Biochemist: The target is a bacterial RNA-binding S4 domain-containing protein: MIRLGQFLKFANLAETGGMARELIAEGAVSVNGEKETRRGRQLHPGDVVTVRSGDQQVTETVDLSGEIDVPW

The starting antibody Fv is: VH: QVQLQQSGPRLVRPSQTLSLTCAISGDSISNRYLAWSWIRQSPSRGLEWLGRTRYFRSWLNDYAVSVKSRITVNPDTSRNQFTLQLNSVTPEDTALYYCARSFSFLDHFDIWGQGTLVTVSS VL: QSALTQPASVSGSPGQSITISCTGTSSDVGDLDEVSWYQQHPDKAPKVLLYEVSKRPSGVSSRFSGSKSGNTASLTISGLQAEDQADYHCSSDAINEPTVFGGGTKLTVL

This is the structural model for those sequences.
Amino acid sequence: MIRLGQFLKFANLAETGGMARELIAEGAVSVNGEKETRRGRQLHPGDVVTVRSGDQQVTETVDLSGEIDVPW
Amino acid sequence: QVQLQQSGPRLVRPSQTLSLTCAISGDSISNRYLAWSWIRQSPSRGLEWLGRTRYFRSWLNDYAVSVKSRITVNPDTSRNQFTLQLNSVTPEDTALYYCARSFSFLDHFDIWGQGTLVTVSS
Amino acid sequence: QSALTQPASVSGSPGQSITISCTGTSSDVGDLDEVSWYQQHPDKAPKVLLYEVSKRPSGVSSRFSGSKSGNTASLTISGLQAEDQADYHCSSDAINEPTVFGGGTKLTVL
Repeated sequence: MIRLGQFLKFANLAETGGMARELIAEGAVSVNGEKETRRGRQLHPGDVVTVRSGDQQVTETVDLSGEIDVPW
Repeated sequence: QVQLQQSGPRLVRPSQTLSLTCAISGDSISNRYLAWSWIRQSPSRGLEWLGRTRYFRSWLNDYAVSVKSRITVNPDTSRNQFTLQLNSVTPEDTALYYCARSFSFLDHFDIWGQGTLVTVSS
Repeated sequence: QSALTQPASVSGSPGQSITISCTGTSSDVGDLDEVSWYQQHPDKAPKVLLYEVSKRPSGVSSRFSGSKSGNTASLTISGLQAEDQADYHCSSDAINEPTVFGGGTKLTVL
């Protein structure tokens, strides 16, 4: 499983751990349409993550299936 | 198994460019779940992460603040390798240089190259 | 000066437990949720012991454990053995860059 803060870094929605923490803390991040303020929120395949900044938003779907061998 | 093999010159003159290569076997450099970094080690500063390249929809680079103006890390997909270029070197850049693999969302480095000691001296 | 401070050296006797600290500030390293620890023997590359504060990769002995409290992460080595004599490094994600390392700690087994 990937945590919300890790996913923001993975999907290039946040450049650093600091940016990820700030986005989550200020309420800029939603999971499946609902605001999420827990950086440790566990994500599942198919979950939809949205980051809002002013008039703009970026949405990414969690897809961890595939060819990678992860340590967990 | 996965291995990182480093190559490049061990002596570089001040003001020149330090260039090192890291060849990857057992993984693809284009694997979107992985990231490919350069890390150096010196007695005075210990371990220092320098920069990385990774693929997520496009090639993405991140660089340490201390070297950001002088560093380039380039992937080479055809050879499955990545390079370090550090411009305008001084004796302060003398160090043992490592390449290393991590996951793109976890910054623990689980596979390391053998290390290359680079001396910057006239 | 490193954003993460470690003691320069620690020592212990075989069979004892020892702890190595890794301290940062919130302005440099945030909450220390992504701390890793590495063991490095002379003339060898570092080997990861722990990540995400306390998780052990496959093949790492359970004698190595990790924790954090406030702005300090800790590596504990129980049942100290001669082969544990090495340098130990912590690292963390940082506010302004993906990764920073601590200054390193030399462990001597007496």

Structural biologist: All structures and binding effects here are predictions from computer models, not measurements.

Biochemist: Numbering each chain sequentially, with H: for heavy, L: for light and no prefix for the target, would H:p.Arg32Tyr beat the starting sequence at binding?

Structural biologist: Probably not; they are predicted to be about even. Tyrosine still rests against target Phe10 but gives up arginine's salt bridge and backbone hydrogen bond to Asp63, suggesting those links are dispensable. The start remains the parent sequence, the best so far.

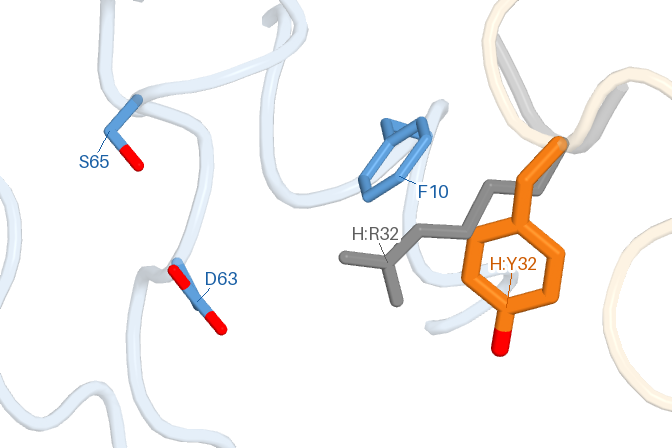
H:p.Arg32Tyr beside target Phe10, Asp63 and Ser65, with the old side chain gray, the new one orange and target residues blue. Only one of the repeated predictions is pictured each time, with dashes for its possible hydrogen bonds; the description keeps to bonds found in a majority of the models.

Biochemist: In the model, does H:p.Tyr33Gln + H:p.Arg54His tighten or loosen the complex?

Structural biologist: It loosens the modelled complex. Glutamine finds different backbone partners and keeps target Ile68, but loses the ring's packing against Phe10 and Leu64. Histidine, shorter than arginine, drops the hydrogen bonds to the Lys9 and Phe10 backbone. Either loss could be responsible.

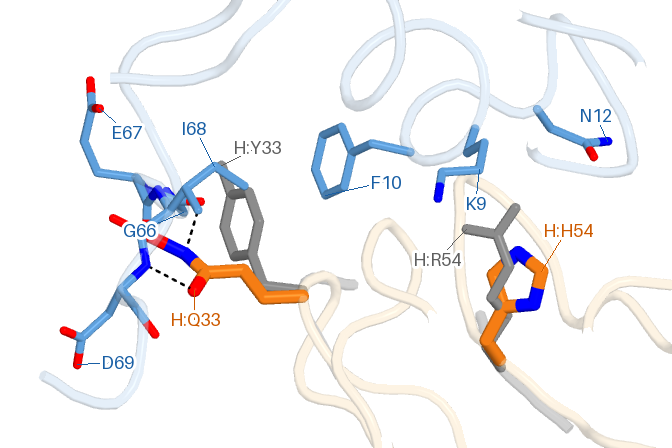
H:p.Tyr33Gln + H:p.Arg54His with target Lys9, Phe10, Glu67, Ile68 and Asp69.

Biochemist: How does H:p.Ser104Thr + L:p.Tyr51Arg alter recognition of the target?

Structural biologist: Predicted recognition is essentially unchanged. Threonine, like serine, only grazes target Phe10. L:Arg51 trades a marginal contact with Pro71 for packing against Trp72, which also gains L:Pro57 but loses H:Phe105. The exchanges may cancel.

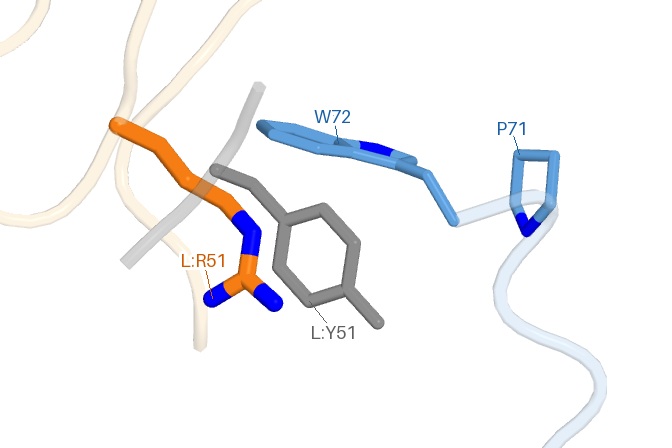
L:p.Tyr51Arg near target Pro71 and Trp72.

Biochemist: What does H:p.Phe103Arg do to affinity?

Structural biologist: It has no discernible effect on computed affinity. Phenylalanine lies along target Ile68 through Pro71, whereas arginine forms a salt bridge with Glu67 and leans on Val70 and Trp72. The new contacts plausibly make up for the ring.

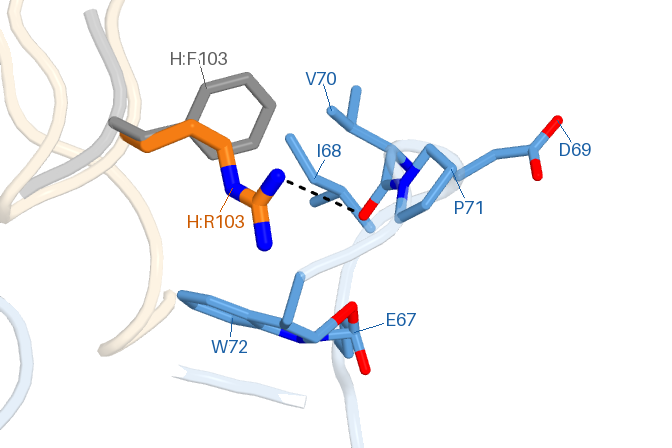
H:p.Phe103Arg along target Glu67 through Trp72.

Biochemist: If H:p.Arg54Phe + L:p.Ala94Leu were built, would it outperform the parent sequence?

Structural biologist: Probably not; it is predicted to fall far short. The model cannot place this mutant reliably, so its contacts are unknown. Phenylalanine cannot supply arginine's hydrogen bonds, and leucine might crowd target Thr16 through Gly18, but both explanations are conjecture.

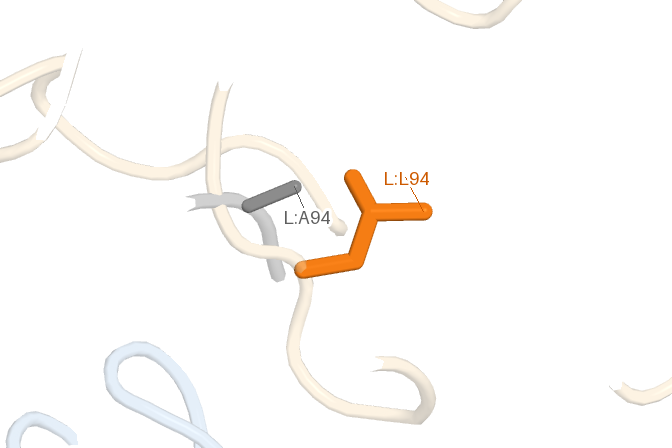
L:p.Ala94Leu, with no target residue near enough to draw.

Biochemist: Does L:p.Ala94Val alone make the complex tighter or looser?

Structural biologist: Neither; the modelled complex is about as tight. Where alanine only skims the target, valine's backbone hydrogen-bonds to Thr16, while neighbouring L:Asp93 loses its salt bridge to Lys9. A little extra bulk seems tolerable here.

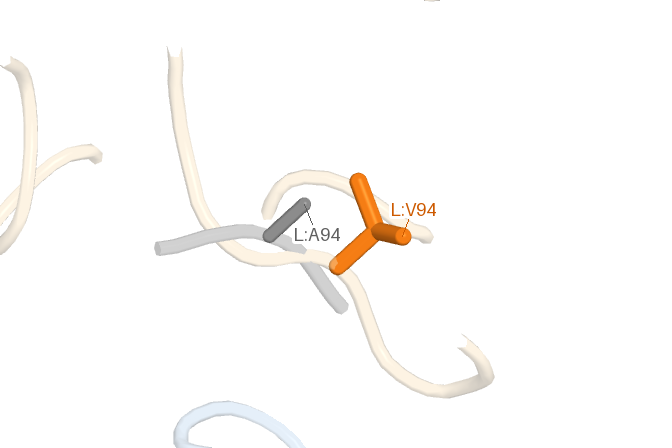
L:p.Ala94Val, with no target residue within drawing distance.

Biochemist: How does recognition respond to H:p.Ser104Lys?

Structural biologist: It worsens in the prediction. Both residues hardly reach target Phe10, but H:Tyr33 and H:Arg54 lose hydrogen bonds to the backbone of Asp63 and Phe10, respectively. The long, charged side chain may unsettle the surrounding loops.

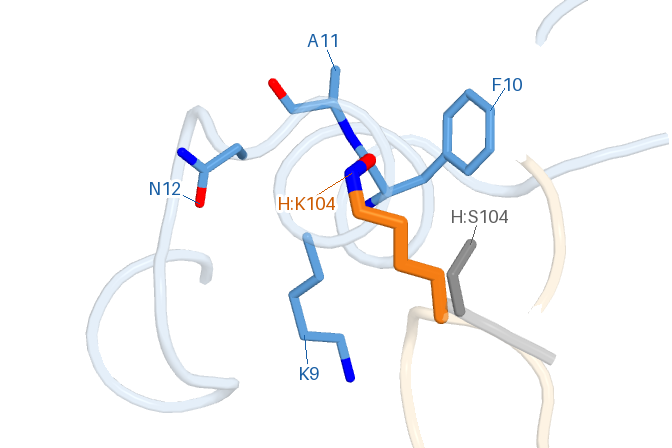
H:p.Ser104Lys beside target Lys9 through Asn12.

Biochemist: What is the effect of H:p.Phe103Tyr + L:p.Ile95Thr on affinity?

Structural biologist: Predicted affinity increases, and this mutant becomes the parent sequence. Tyrosine keeps a ring against target Ile68, Val70 and Pro71 and adds a hydrogen bond to the Asp69 backbone. Threonine preserves the Thr16 and Gly18 contacts and bonds to Arg21. L:Tyr51 also gains a bond to the Pro71 backbone. Adding polar contacts while retaining most packing may explain it, though neither change can be credited alone.

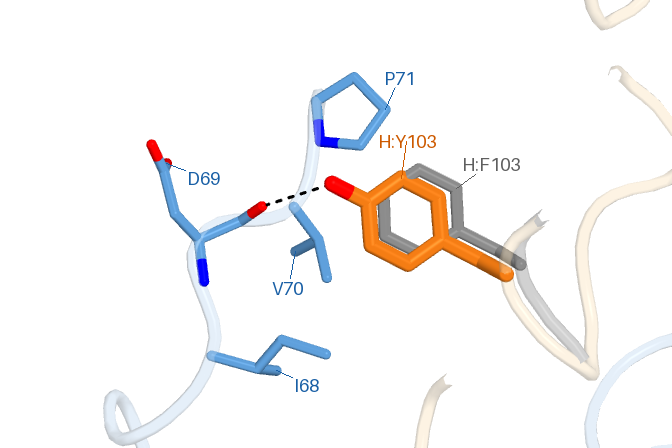
H:p.Phe103Tyr against target Ile68 through Pro71.

Biochemist: Would H:p.Arg32Asn + H:p.Arg57Asn bind better than this new parent sequence?

Structural biologist: Probably not; it is expected to fall short. H:Arg32 loses its hydrogen bond to the target's Asp63 backbone, and H:Arg57 its salt bridge with Glu60. Short, neutral asparagines seem a poor match for this acidic stretch, though they need not be equally to blame.

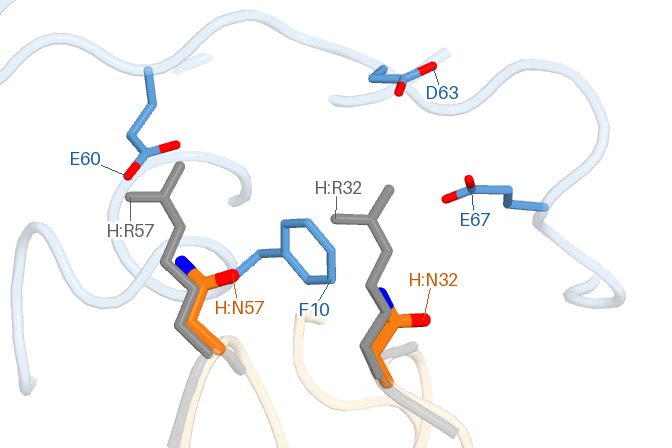
H:p.Arg32Asn + H:p.Arg57Asn with target Phe10, Glu60, Asp63 and Glu67.

Biochemist: Does H:p.Arg57Ser + H:p.Tyr103Phe tighten or loosen the complex?

Structural biologist: The computed complex loosens. Serine abandons the salt bridge with target Glu60, while the restored phenylalanine loses the Asp69 hydrogen bond and retains only Pro71 as a packing partner. Both mutants lacking H:Arg57 fare worse, which hints that its charge matters without isolating it.

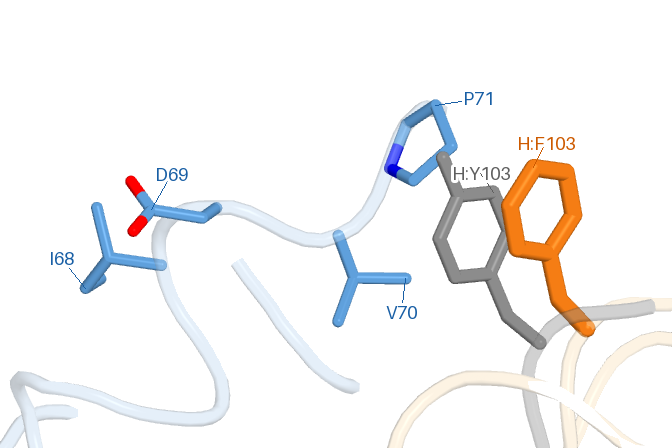
H:p.Tyr103Phe beside target Ile68 through Pro71.

Biochemist: How does H:p.Tyr33Asp + L:p.Glu97Arg affect recognition?

Structural biologist: Modelled recognition worsens. Tyrosine nestles against target Phe10, Leu64 and Ile68, whereas aspartate scarcely meets Phe10. Light-chain position 97 stays at the fringe of Thr16 with either charge. I suspect the small acid facing a hydrophobic patch, but the changes come together.

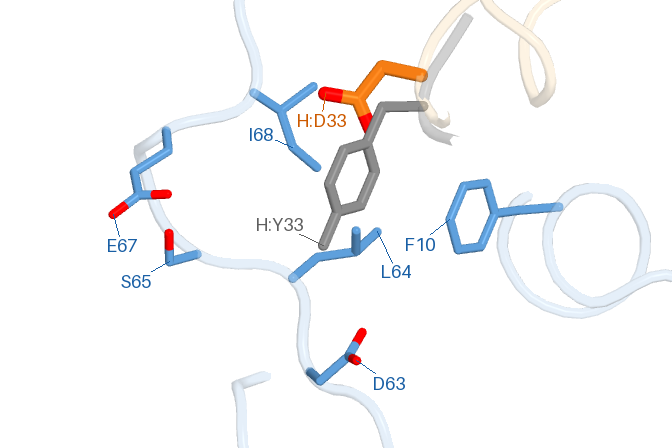
H:p.Tyr33Asp among target Phe10, Asp63, Leu64 and Ile68.

Biochemist: What happens to affinity with H:p.Ser104Tyr + L:p.Thr95Ile?

Structural biologist: It is predicted to decrease. Tyrosine gains packing against target Lys9 and Phe10, and isoleucine swaps the Arg21 hydrogen bond for contact with Glu22. Meanwhile, L:Tyr51 lets go of Pro71. Bulk at heavy-chain position 104 might shift the interface, although this pair cannot establish that.

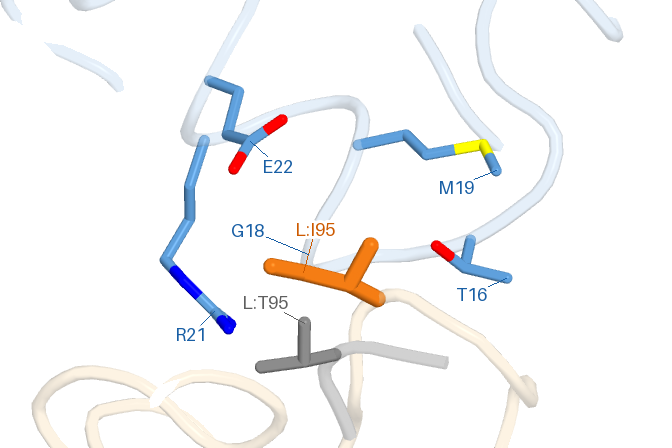
L:p.Thr95Ile near target Thr16, Gly18, Arg21 and Glu22.

Biochemist: Assuming H:p.Leu106Phe were built, would it beat the parent sequence?

Structural biologist: Probably not; weaker binding is predicted. Leucine sits against target Pro71, but phenylalanine meets Gln6 instead. L:Tyr51 also loses Pro71, and H:Tyr103 its bond to Asp69. The larger ring apparently disturbs how the target's C-terminal tail is held.

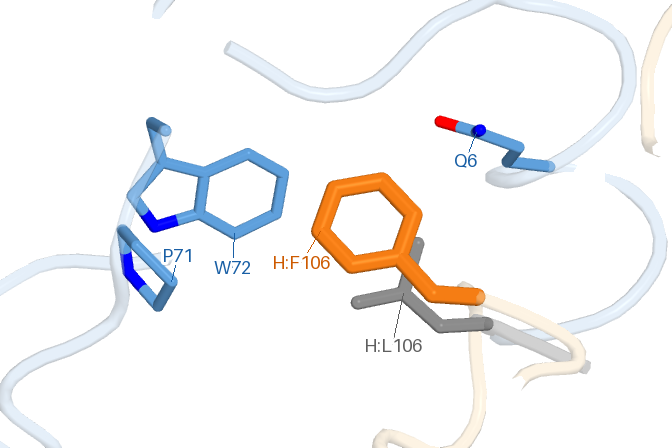
H:p.Leu106Phe with target Gln6, Pro71 and Trp72.

Biochemist: Is the complex tighter or looser with H:p.Arg32Thr?

Structural biologist: Neither, according to the model. Threonine forfeits the hydrogen bond to the target's Asp63 backbone and only brushes Phe10. With tyrosine also tolerated here, the double-asparagine result more likely reflects the loss of H:Arg57.

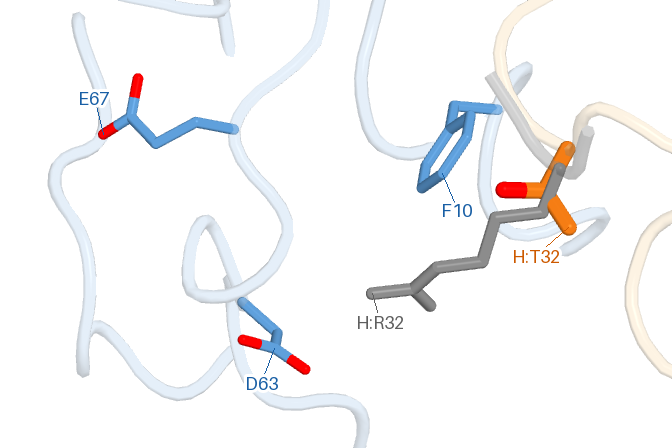
H:p.Arg32Thr near target Phe10, Asp63 and Glu67.

Biochemist: How does L:p.Thr95Trp alter the way the antibody recognises the target?

Structural biologist: Recognition is predicted to worsen. Tryptophan keeps the backbone bond to target Thr16 and spreads over Gly18, Met19 and Glu22, but loses the hydrogen bond to Arg21. Such a large ring may fit this partly charged helix surface poorly, despite touching more of it.

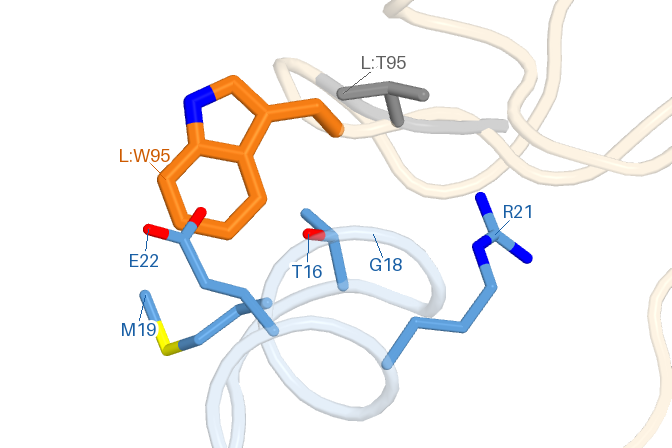
L:p.Thr95Trp beside target Thr16, Gly18, Met19, Arg21 and Glu22.

Biochemist: How would you assess the effect of L:p.Asp93Ala on affinity?

Structural biologist: Computed affinity increases, making this the parent sequence. The contacts do not readily explain it: aspartate has salt bridges to target Lys9 and Arg39, while alanine hardly reaches Gly17. Elsewhere, H:Arg32 gains a bond to the Ser65 backbone, but light-chain bonds to Arg3 and Pro71 disappear. Perhaps stripping water from the carboxylate costs more than its salt bridges repay.

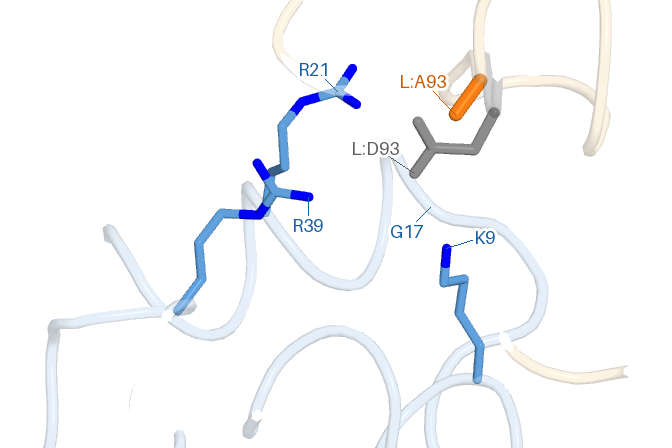
L:p.Asp93Ala among target Lys9, Gly17, Arg21 and Arg39.

Biochemist: Would H:p.Tyr33Phe + L:p.Thr95Ile outbind that parent sequence?

Structural biologist: Most likely, yes, by prediction, and both changes are kept. Phenylalanine stays against target Phe10 and Leu64, exchanges Ile68 for Gly66 and gives up a hydrogen bond to the Ser65 backbone. Isoleucine packs against Glu22, threonine's hydrogen-bond partner in that parent sequence, and retains Thr16 and Gly18. Neither hydroxyl appears essential here, though the gain cannot be assigned to one change.

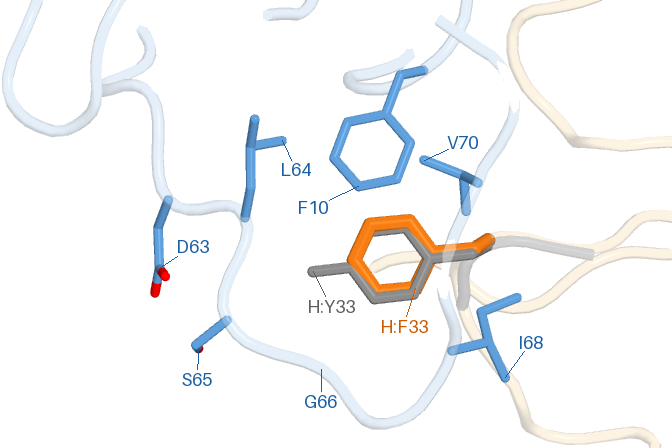
H:p.Tyr33Phe with target Phe10, Leu64, Ser65, Gly66 and Ile68.

Biochemist: In the model, does H:p.Arg54Ile + H:p.Asp107Trp tighten or loosen the complex?

Structural biologist: It loosens the predicted complex greatly, and no trustworthy binding arrangement emerges. In the parent sequence, H:Arg54 bonds to the backbone of target Lys9 and Phe10, while H:Asp107 pairs with the charge of Lys9. Replacing both with hydrophobic residues presumably removes a polar anchor.

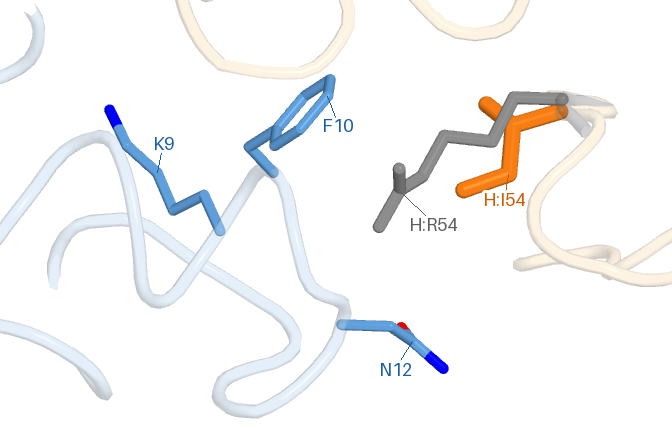
H:p.Arg54Ile near target Lys9, Phe10 and Asn12.

Biochemist: Which sequence ranks highest overall?

Structural biologist: The one carrying H:p.Tyr33Phe + H:p.Phe103Tyr + L:p.Asp93Ala, with L:Ile95 back as it starts. It is predicted to bind far better than the starting antibody, with a confidently modelled interface: VH: QVQLQQSGPRLVRPSQTLSLTCAISGDSISNRFLAWSWIRQSPSRGLEWLGRTRYFRSWLNDYAVSVKSRITVNPDTSRNQFTLQLNSVTPEDTALYYCARSYSFLDHFDIWGQGTLVTVSS VL: QSALTQPASVSGSPGQSITISCTGTSSDVGDLDEVSWYQQHPDKAPKVLLYEVSKRPSGVSSRFSGSKSGNTASLTISGLQAEDQADYHCSSAAINEPTVFGGGTKLTVL

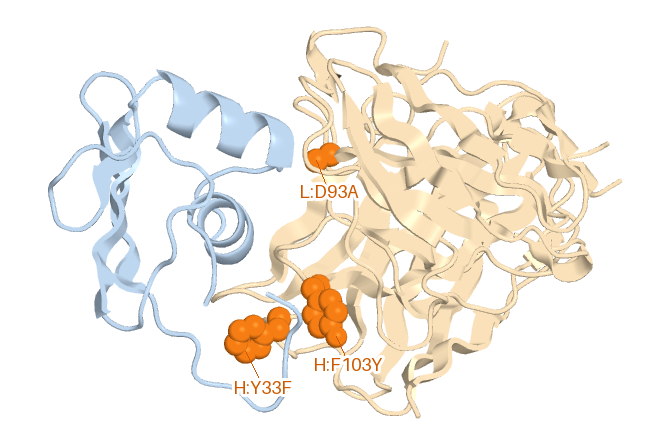
The whole final complex, with the target pale blue, the binder pale orange and side chains differing from the start as orange spheres.

Biochemist: So what does this target want from a binder?

Structural biologist: The predictions favor aromatic rings around target Phe10, supplied by H:Phe33, H:Phe56 and H:Phe105, and H:Tyr103 along the tail from Ile68 to Pro71. Beside that packing, they favor H:Arg54 bonding to the Lys9 and Phe10 backbone, H:Asp107 pairing with Lys9, and H:Arg57 with Glu60, although the evidence for these three comes from paired changes.

On the light chain, the best model has L:Asp33, L:Glu34 and L:Glu52 meeting the target's basic Arg39, Lys9 and Arg3, yet position 93 does better with small, neutral alanine than with aspartate. Position 95 suits a modest, branched side chain against Gly18. Heavy-chain position 32 is comparatively forgiving.

The predictions argue against lysine at heavy-chain 104, phenylalanine at heavy-chain 106 and tryptophan at light-chain 95. Less directly, they discourage tyrosine at heavy-chain 104 and trading the ring at heavy-chain 33 for glutamine or aspartate. Above all, they favor keeping H:Arg54: every mutant without it ranks lower, and those with a hydrophobic replacement rank far lower.